# Fitting a Minibinder to a Cupin Domain

How does a small protein cover greasy side chains when charged groups and exposed backbone lie right beside them? Burying hydrocarbon is generally favorable, but stripping water from a polar group is costly unless a new partner takes its place. That is the problem posed by our target, a cupin domain-containing protein from Sphingobacteriales, at a site spread over strands, loops and a helix.

Target sequence: MISTRNFKQQGPSESREIKGVRTSVILSTECSGGNLTIIEEEVNVGAGSPPHICNGEDKVILVTNGNFMLFADGKKYEAAKGANIYIPHGTIHSIKNVGTQTGILLVTLTPGGQKSLLKPQSQTVKVFGKNTAAVQDVAKKYNVVFE

Starting minibinder, 69 residues with four helices: EFFDFLKNMTKEQLQEQFWKSDDDVLREVLKYIRLISKAKSSKEIEKYFKDMTKEELGILKYVIQYGPQ

The two are predicted to dock like this:
């Protein structure tokens, strides 16, 4: 039995755009009782996310419009409208809009953590974990500049 | 020097290199990322950097510079 009281369609209220990706909350963690978060990402041509790990949550990505290239766990995948991709927590992944128009992703995040998130990417763990500072220090020795 | 090559690459060039690389190269970089994440010292991390090819280091730079969010 489905209850409409627990599923709220988010209006055009909160969206954030960072480097060509506009993120809107479709279903908040609070509204789902902590079980999941659903966001929509409007992704400009050539935009996406660089390689990263979501350690606290699994991710399901549905391409609702457009053409994307996905990298996950060492392999690249072409993903067009209707593609559904499951990314377990701890998997390094990246995505890029390789189409000719703004693409749209529906991203479901399912519980790896217990914190309610209006910012579903705030739990992203740095790729090198505890060694991040050491990697940055070694990289400076080789003139690898961080911005 | 070798690092002059990496110094001059833009974000767009690094991103393009990442997406155009063969899967075998990307998997090799993932191997180094796992080794580096488990490294016990900065000297061990430096050894891994020295073992990597220019292409692999370019991909690693992209991850280091733009991977953490």
């Amino acid at each position: 039995m489905i209850s409409t009281r627990n599923f709220k369609q988010q209006g055009p209220s909160e969206s954030r755009e960072i480097k060509g990706v506009r993120t809107s909350v479709i279903l908040s963690t609070e509204c789902s009782g902590g079980n999941l978060t659903i966001i929509e990402e409007e992704v400009n041509v050539g935009a996406g996310s660089p390689p990263h790990i979501c350690n606290g949550e699994d991710k399901v990505i549905l391409v609702t419009n457009g053409n994307f290239m996905l990298f996950a766990d060492g392999k690249k995948y072409e993903a067009a409208k209707g593609a559904n991709i499951y990314i377990p927590h701890g998997t390094i992944h990246s995505i890029k809009n390789v189409g000719t128009q703004t693409g749209i992703l529906l991203v479901t995040l399912t519980p790896g953590g217990q914190k309610s998130l209006l910012k579903p990417q705030s739990q992203t763990v740095k790729v090198f974990g505890k060694n991040t500072a050491a990697v940055q220090d070694v990289a400076k020795k080789y003139n690898v500049v961080f911005e | 020097e070798f690092f002059d090559f990496l110094k001059n690459m833009t974000k767009e060039q690094l991103q393009e290199q990442f997406w155009k690389s063969d899967d075998d190269v990307l998997r090799e970089v993932l191997k180094y990322i796992r080794l580096i994440s488990k490294a016990k010292s900065s000297k061990e991390i430096e050894k891994y950097f020295k073992d990597m090819t220019k292409e692999e280091l370019g991909i690693l730079k992209y991850v280091i510079q733009y991977g953490p969010q």

Every structure here is computed and every binding outcome is inferred from those models, with nothing measured. Each mutant is compared with the working design, meaning the best one so far.

## Q65E

Does Q65E raise, lower or preserve binding to the target?

Prediction: It preserves it.

Binder Gln65, in helix 4, only grazes target Val145, Phe146 and Glu147. Glutamate has nearly the same shape and rests against target Phe146. The position seems peripheral enough to tolerate a charge without profiting from it, and the working design keeps glutamine.

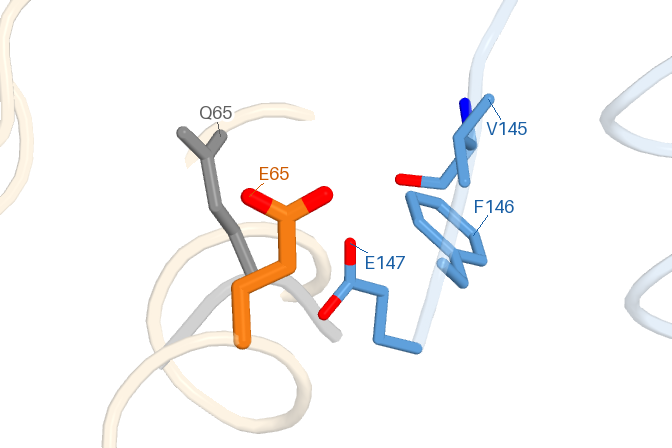
Q65E, with the old side chain in gray, the new one in orange, and target Val145, Phe146 and Glu147 in blue. Each close-up shows one of several predicted models, with close polar atoms joined by dashes; the text counts only contacts that most of the models share.

## D23L

What happens to binding in the D23L mutant?

Prediction: It likely goes down.

Binder Asp23, in helix 2, lies against target Lys75. With leucine there, the binder has no reliably modelled placement. A carboxylate plausibly suits the neighboring positive charge better than a hydrocarbon does, so Asp23 stays.

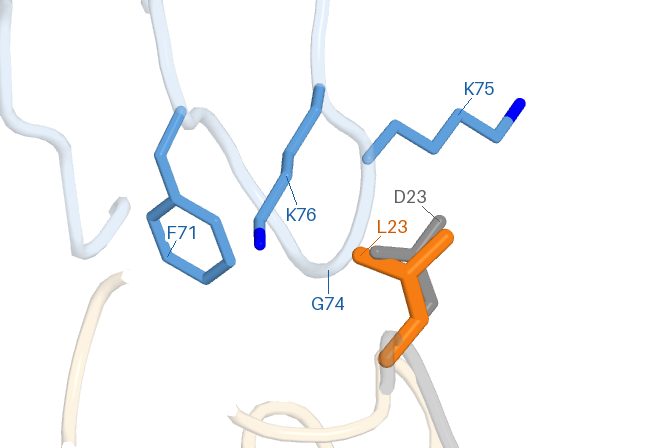
D23L beside target Phe71, Gly74, Lys75 and Lys76.

## D23N, F49Y and Q65L

Judge the mutant combining D23N, F49Y and Q65L: does binding drop?

Prediction: Yes, it drops.

In the working design, binder Asp23 meets target Lys75, binder Phe49 in helix 3 leans on target Val138 and Ala139, and binder Gln65 makes only glancing contact. The mutant yields no trustworthy complex. Losing a charge near lysine could matter, as could pushing a hydroxyl into a nonpolar patch, but the three changes cannot be separated. None is kept.

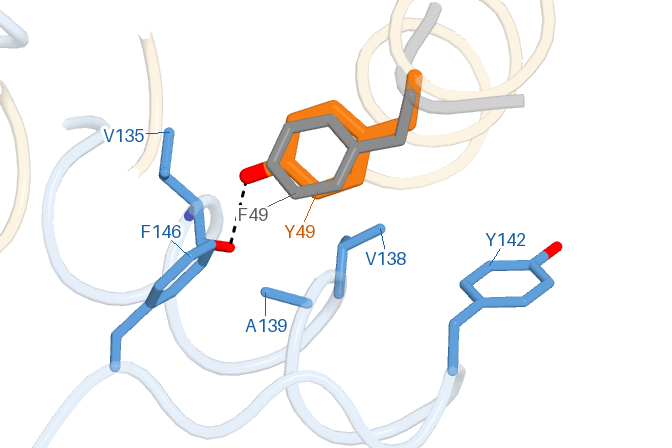
F49Y among target Val135, Val138, Ala139, Tyr142 and Phe146.

## S21D

Could you say whether, after S21D, the binder attaches better than before?

Prediction: No, it attaches less well.

Binder Ser21, in the loop after helix 1, hydrogen bonds through its backbone to target Lys76. Aspartate near lysine sounds attractive, yet the mutant's placement becomes uncertain. Perhaps the new side chain disturbs the loop shape that presents the backbone. Serine remains.

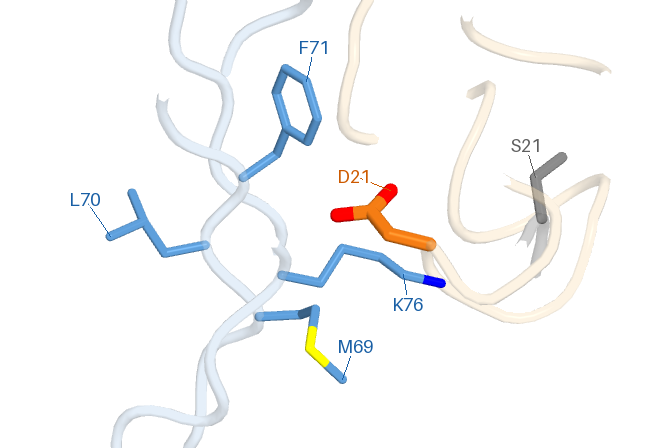
S21D laid onto the earlier design's pose, near target Met69, Leu70, Phe71 and Lys76.

## F3L

Does F3L give the target a stronger partner than the working design?

Prediction: Yes, a stronger partner.

Binder Phe3, in the opening loop, touches target Tyr142, whereas Leu3 reaches both Tyr142 and Val144. A smaller, branched side chain may settle more easily here than a flat ring.

Elsewhere, binder Phe49 and Lys61 gain contact with target Phe146, and binder Ser37 trades contact with target Phe128 for a hydrogen bond to the backbone of target Val127. Binder Gln15 loses its hold on target Gly46 and Lys96. The benefit may therefore involve a wider adjustment. F3L enters the working design.

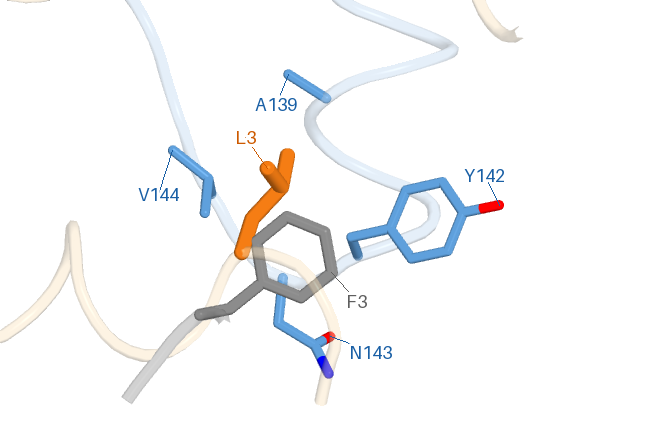
F3L beside target Ala139, Tyr142, Asn143 and Val144.

## S21D on the F3L background

With binder Leu3 in place, would S21D help or hurt the interaction?

Prediction: It would hurt, and badly.

The change again falls on the residue whose backbone bonds to target Lys76, and again no dependable complex emerges. Seeing this on two backgrounds strengthens the inference that this loop tolerates aspartate poorly. Ser21 stays.

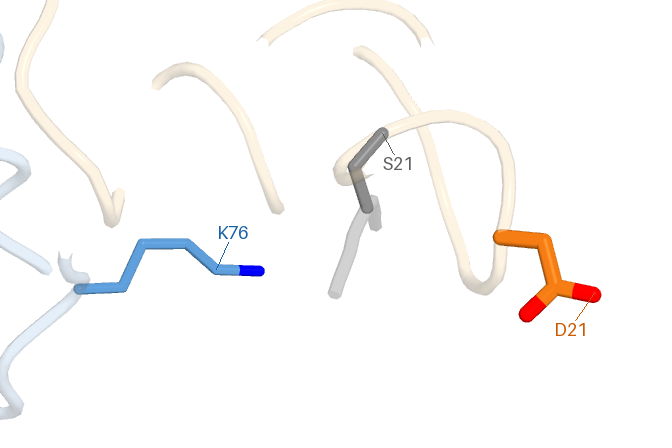
S21D superimposed on the earlier design's pose, with target Lys76.

## K61F

Is binding raised, lowered or preserved by K61F?

Prediction: It is lowered.

Binder Lys61, in helix 4, rests on target Phe146. Phenylalanine keeps that contact and adds target Ala139 and Val144. Other packing is gained too, but binder Phe49 leaves target Phe146, and binder Ser37 and Ile64 lose their interactions with target Val127. The ring may unsettle its neighbors, though the contacts alone do not explain the result. Lys61 is retained.

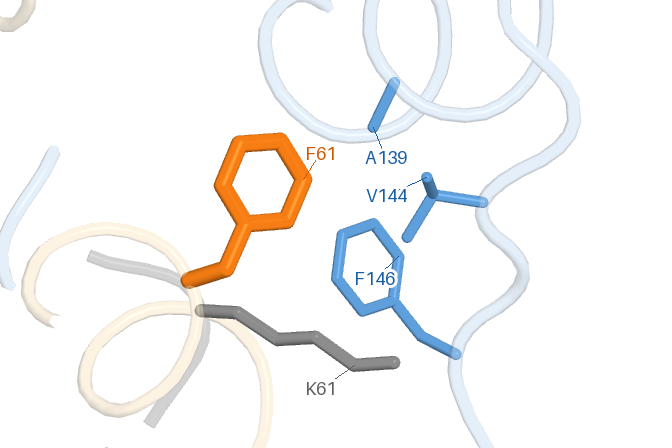
K61F with target Ala139, Val144 and Phe146.

## R27Q

What becomes of binding in the R27Q mutant?

Prediction: It likely goes down sharply.

Binder Arg27, in helix 2, lies over target Gly74, and the glutamine mutant cannot be placed with confidence. Arginine's reach, or its positive charge near target Asp73, might suit this loop, but so modest a contact hardly accounts for so large a loss. Arginine stays.

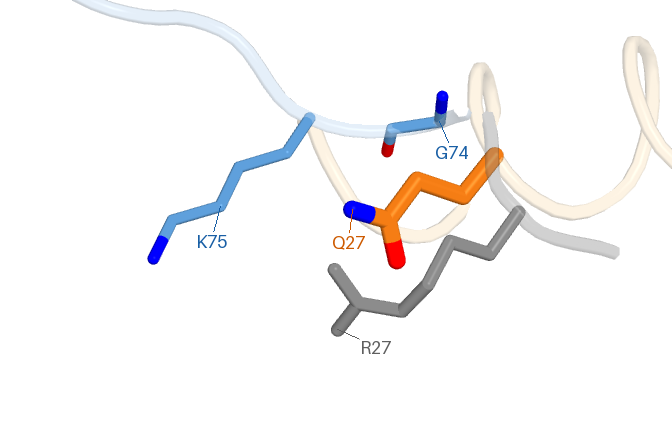
R27Q laid onto the earlier design's pose, beside target Gly74 and Lys75.

## F18M

Consider the F18M mutant: does binding drop?

Prediction: Yes, it drops steeply.

Binder Phe18, in helix 1, nestles against target Pro51, Phe71 and Ser94. Methionine is also hydrophobic, yet it leaves the binding arrangement unresolved. Proline and phenylalanine both pair well with aromatic rings, which suggests that a flexible chain is a poor substitute for a broad, rigid face. Phe18 is kept.

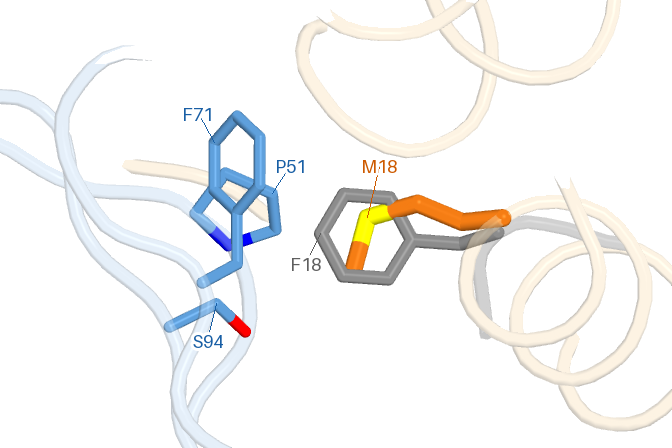
F18M with target Pro51, Phe71 and Ser94.

## R27M, E46K and G67R

After R27M, E46K and G67R together, would you say the binder attaches better?

Prediction: No, it attaches far less well.

Binder Glu46, in helix 3, touches target Val138, forms a salt bridge with Lys141 and hydrogen bonds to Tyr142. Lysine would set like charges side by side. Meanwhile, the binder loses its arginine over target Gly74 and gains one in place of loop residue Gly67, which only skims target Pro50, Pro51, His52 and Gln123.

No convincing complex results. The charge reversal is a reasonable suspect, but any of the changes could contribute, and all are set aside.

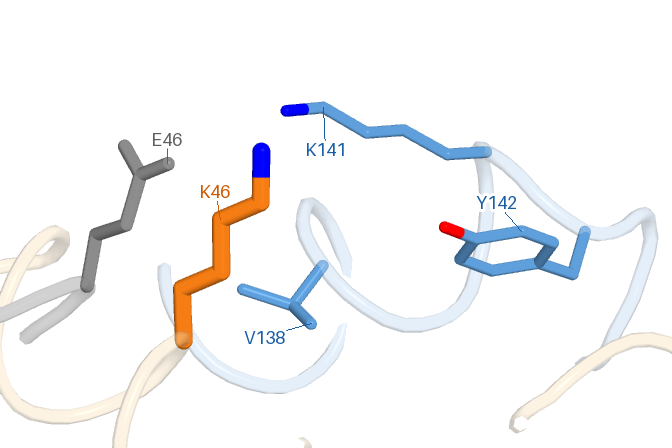
E46K beside target Val138, Lys141 and Tyr142.

## L26K

Can you tell whether L26K gives the target a stronger partner?

Prediction: No, a much weaker one.

Binder Leu26, in helix 2, sits against target Phe71 and Lys76. The lysine mutant has no well-defined position on the target. It probably pays twice, by partly burying a charge against a ring and by bringing that charge near another lysine. Leu26 remains.

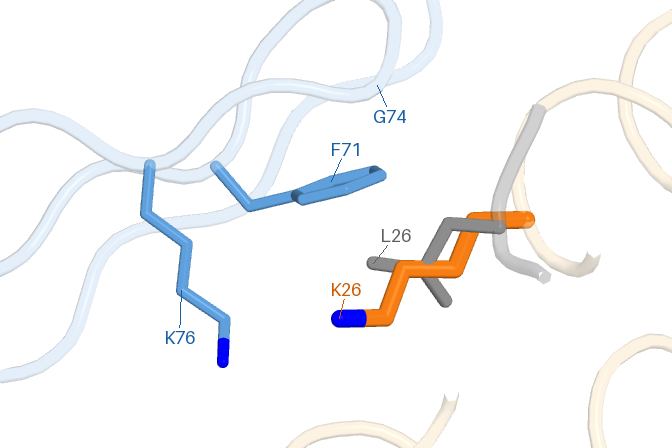
L26K with target Phe71, Gly74 and Lys76.

## Q15E, S42N and I64Y

Would Q15E, S42N and I64Y together help or hurt the interaction?

Prediction: They would help.

Binder position 15, in helix 1, only brushes target Gly46 and Lys96 with either side chain. In helix 3, binder Asn42 settles against target Val138, which serine scarcely reaches.

In helix 4, binder Ile64 contacts target Val127, Phe128 and Phe146, with backbone hydrogen bonding to Thr124. Tyrosine gives up target Thr124 and Val127, keeps both rings, adds Thr132 and Val135, and hydrogen bonds to the Thr132 backbone. A ring tipped with a hydroxyl seems well matched to a greasy patch ending in a polar group, although this mutant cannot apportion the credit. All three changes join the working design.

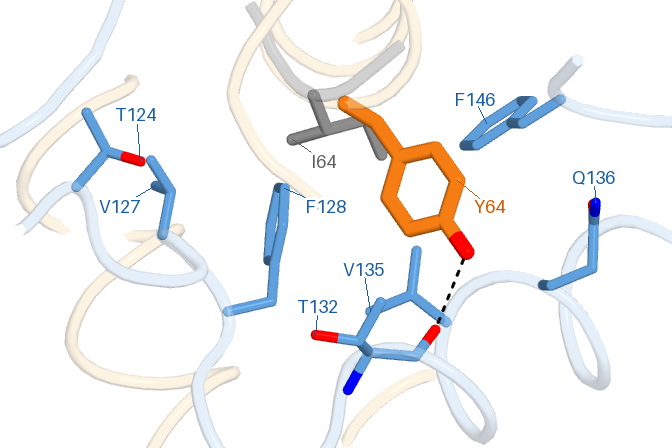
I64Y among target Thr124, Val127, Phe128, Thr132, Val135 and Phe146.

## W19K

Will W19K raise, lower or preserve binding?

Prediction: It lowers it greatly.

Binder Trp19, in helix 1, spreads across the target's strands, touching Met69, Leu70, Phe71, Lys76, Ser94, Ile95 and Lys96, while its backbone bonds to Lys76. With lysine, no credible bound arrangement appears. A slim, charged chain presumably cannot replace the broad indole, particularly between target lysines. Trp19 stays.

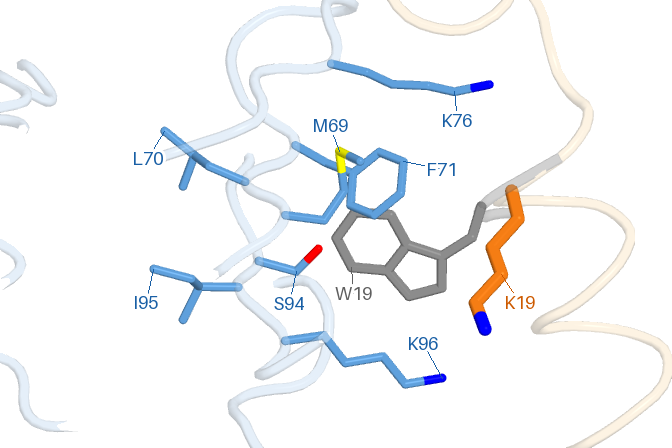
W19K with target Met69, Leu70, Phe71, Lys76, Ser94, Ile95 and Lys96.

## I45M

What happens to binding with I45M?

Prediction: It likely goes down.

Binder Ile45, in helix 3, touches target Asn131, Ala134 and Val138, and so does methionine. Farther away, packing around target Tyr142 and Val144 reshuffles, and binder Arg34 loses a salt bridge with target Asp73. The local contacts offer no explanation, though the stiffer isoleucine might seat the helix better. It is retained.

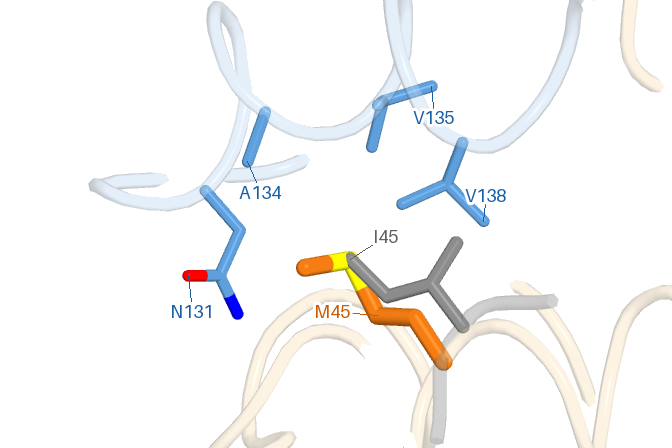
I45M beside target Asn131, Ala134, Val135 and Val138.

## Y64L

Judge the Y64L mutant: does binding fall?

Prediction: Yes, it falls.

Binder Leu64 touches target Val127, Phe128 and Phe146, much as isoleucine does. It lacks tyrosine's reach to target Thr132 and Val135 and its hydrogen bond to the Thr132 backbone. This single change supports the idea that tyrosine's length and hydroxyl contribute to the earlier combined gain. Tyr64 remains.

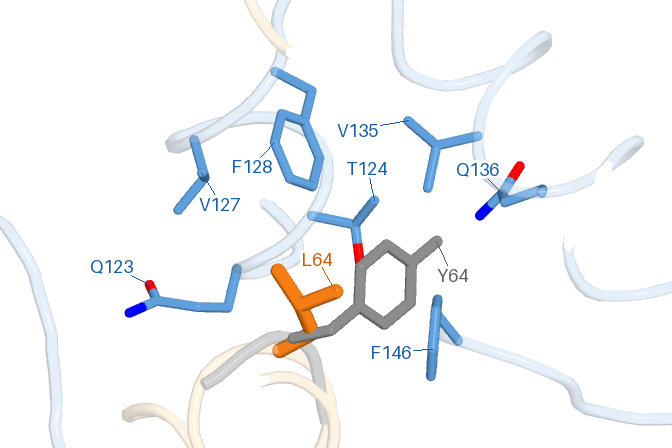
Y64L among target Val127, Phe128, Val135 and Phe146.

## L30Y

Could you say whether the binder attaches better after L30Y?

Prediction: No, it attaches less well.

Binder Leu30, in helix 2, fits against target Phe71, Asp73 and Ile92. Tyrosine keeps only Ile92, so the larger residue has fewer partners. Its rigid ring apparently cannot occupy the same nook, and leucine stays.

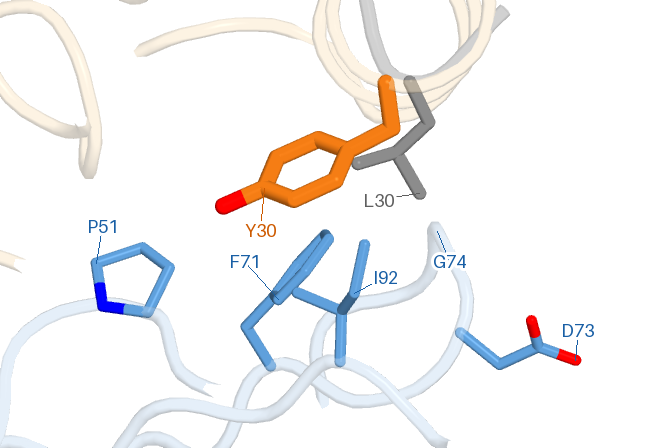
L30Y with target Pro51, Phe71, Asp73, Gly74 and Ile92.

## P68N

Does P68N offer the target a stronger partner than the working design?

Prediction: Yes, a stronger one.

Binder Pro68, in the tail, touches target His52, Thr124, Val125 and Val127. Asparagine lies against target Lys126 instead. Elsewhere, binder Lys11 comes near the like charge of target Lys19, and binder Leu6 leaves target Val144. These contacts do not explain the gain, although a more flexible, polar tail might relieve strain. P68N is carried forward.

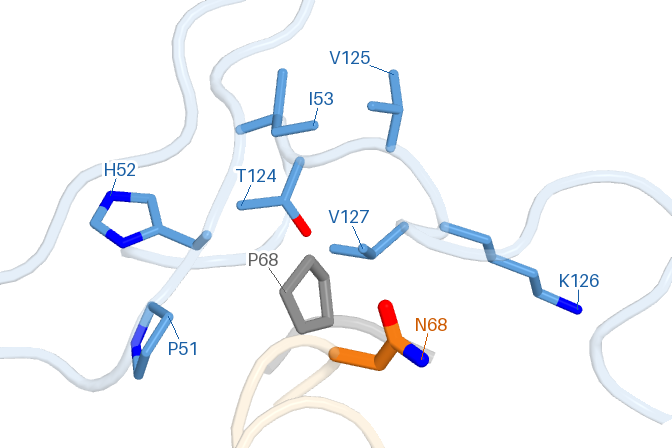
P68N near target His52, Thr124, Val125, Lys126 and Val127.

## What this target wants from a binder

The best design overall carries F3L, Q15E, S42N, I64Y and P68N. It is predicted to bind far better than the starting design, and its interface is modelled with confidence.

Final sequence: EFLDFLKNMTKEQLEEQFWKSDDDVLREVLKYIRLISKAKSNKEIEKYFKDMTKEELGILKYVYQYGNQ

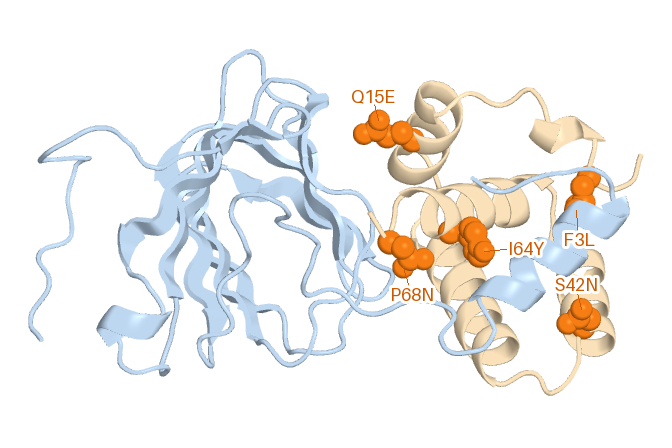
The whole final complex, with the target in pale blue, the binder in pale orange, and side chains that differ from the start as orange spheres.

Over the target's strands and nearby loops, the predictions favor aromatic rings at binder positions 18 and 19 and leucines at 26 and 30, all gathered around target Phe71. Along the target's Gly74 to Lys76 stretch, they favor keeping binder Ser21, Asp23 and Arg27.

Around the target's helix, they favor a binder tyrosine at 64 that touches target Phe128, Val135 and Phe146 and bonds to the Thr132 backbone. Branched hydrocarbons suit binder positions 3 and 45, and asparagine is preferred to proline at 68. Binder Glu46, paired with target Lys141, and binder Phe49 also look worth keeping, though neither is varied alone.

The predictions argue against lysine in the binder's hydrophobic cluster, aspartate at 21, methionine at 18 or 45, and added rings at 30 or 61. On this surface, they reward a side chain's shape and polar partners more consistently than its bulk or the number of residues it touches.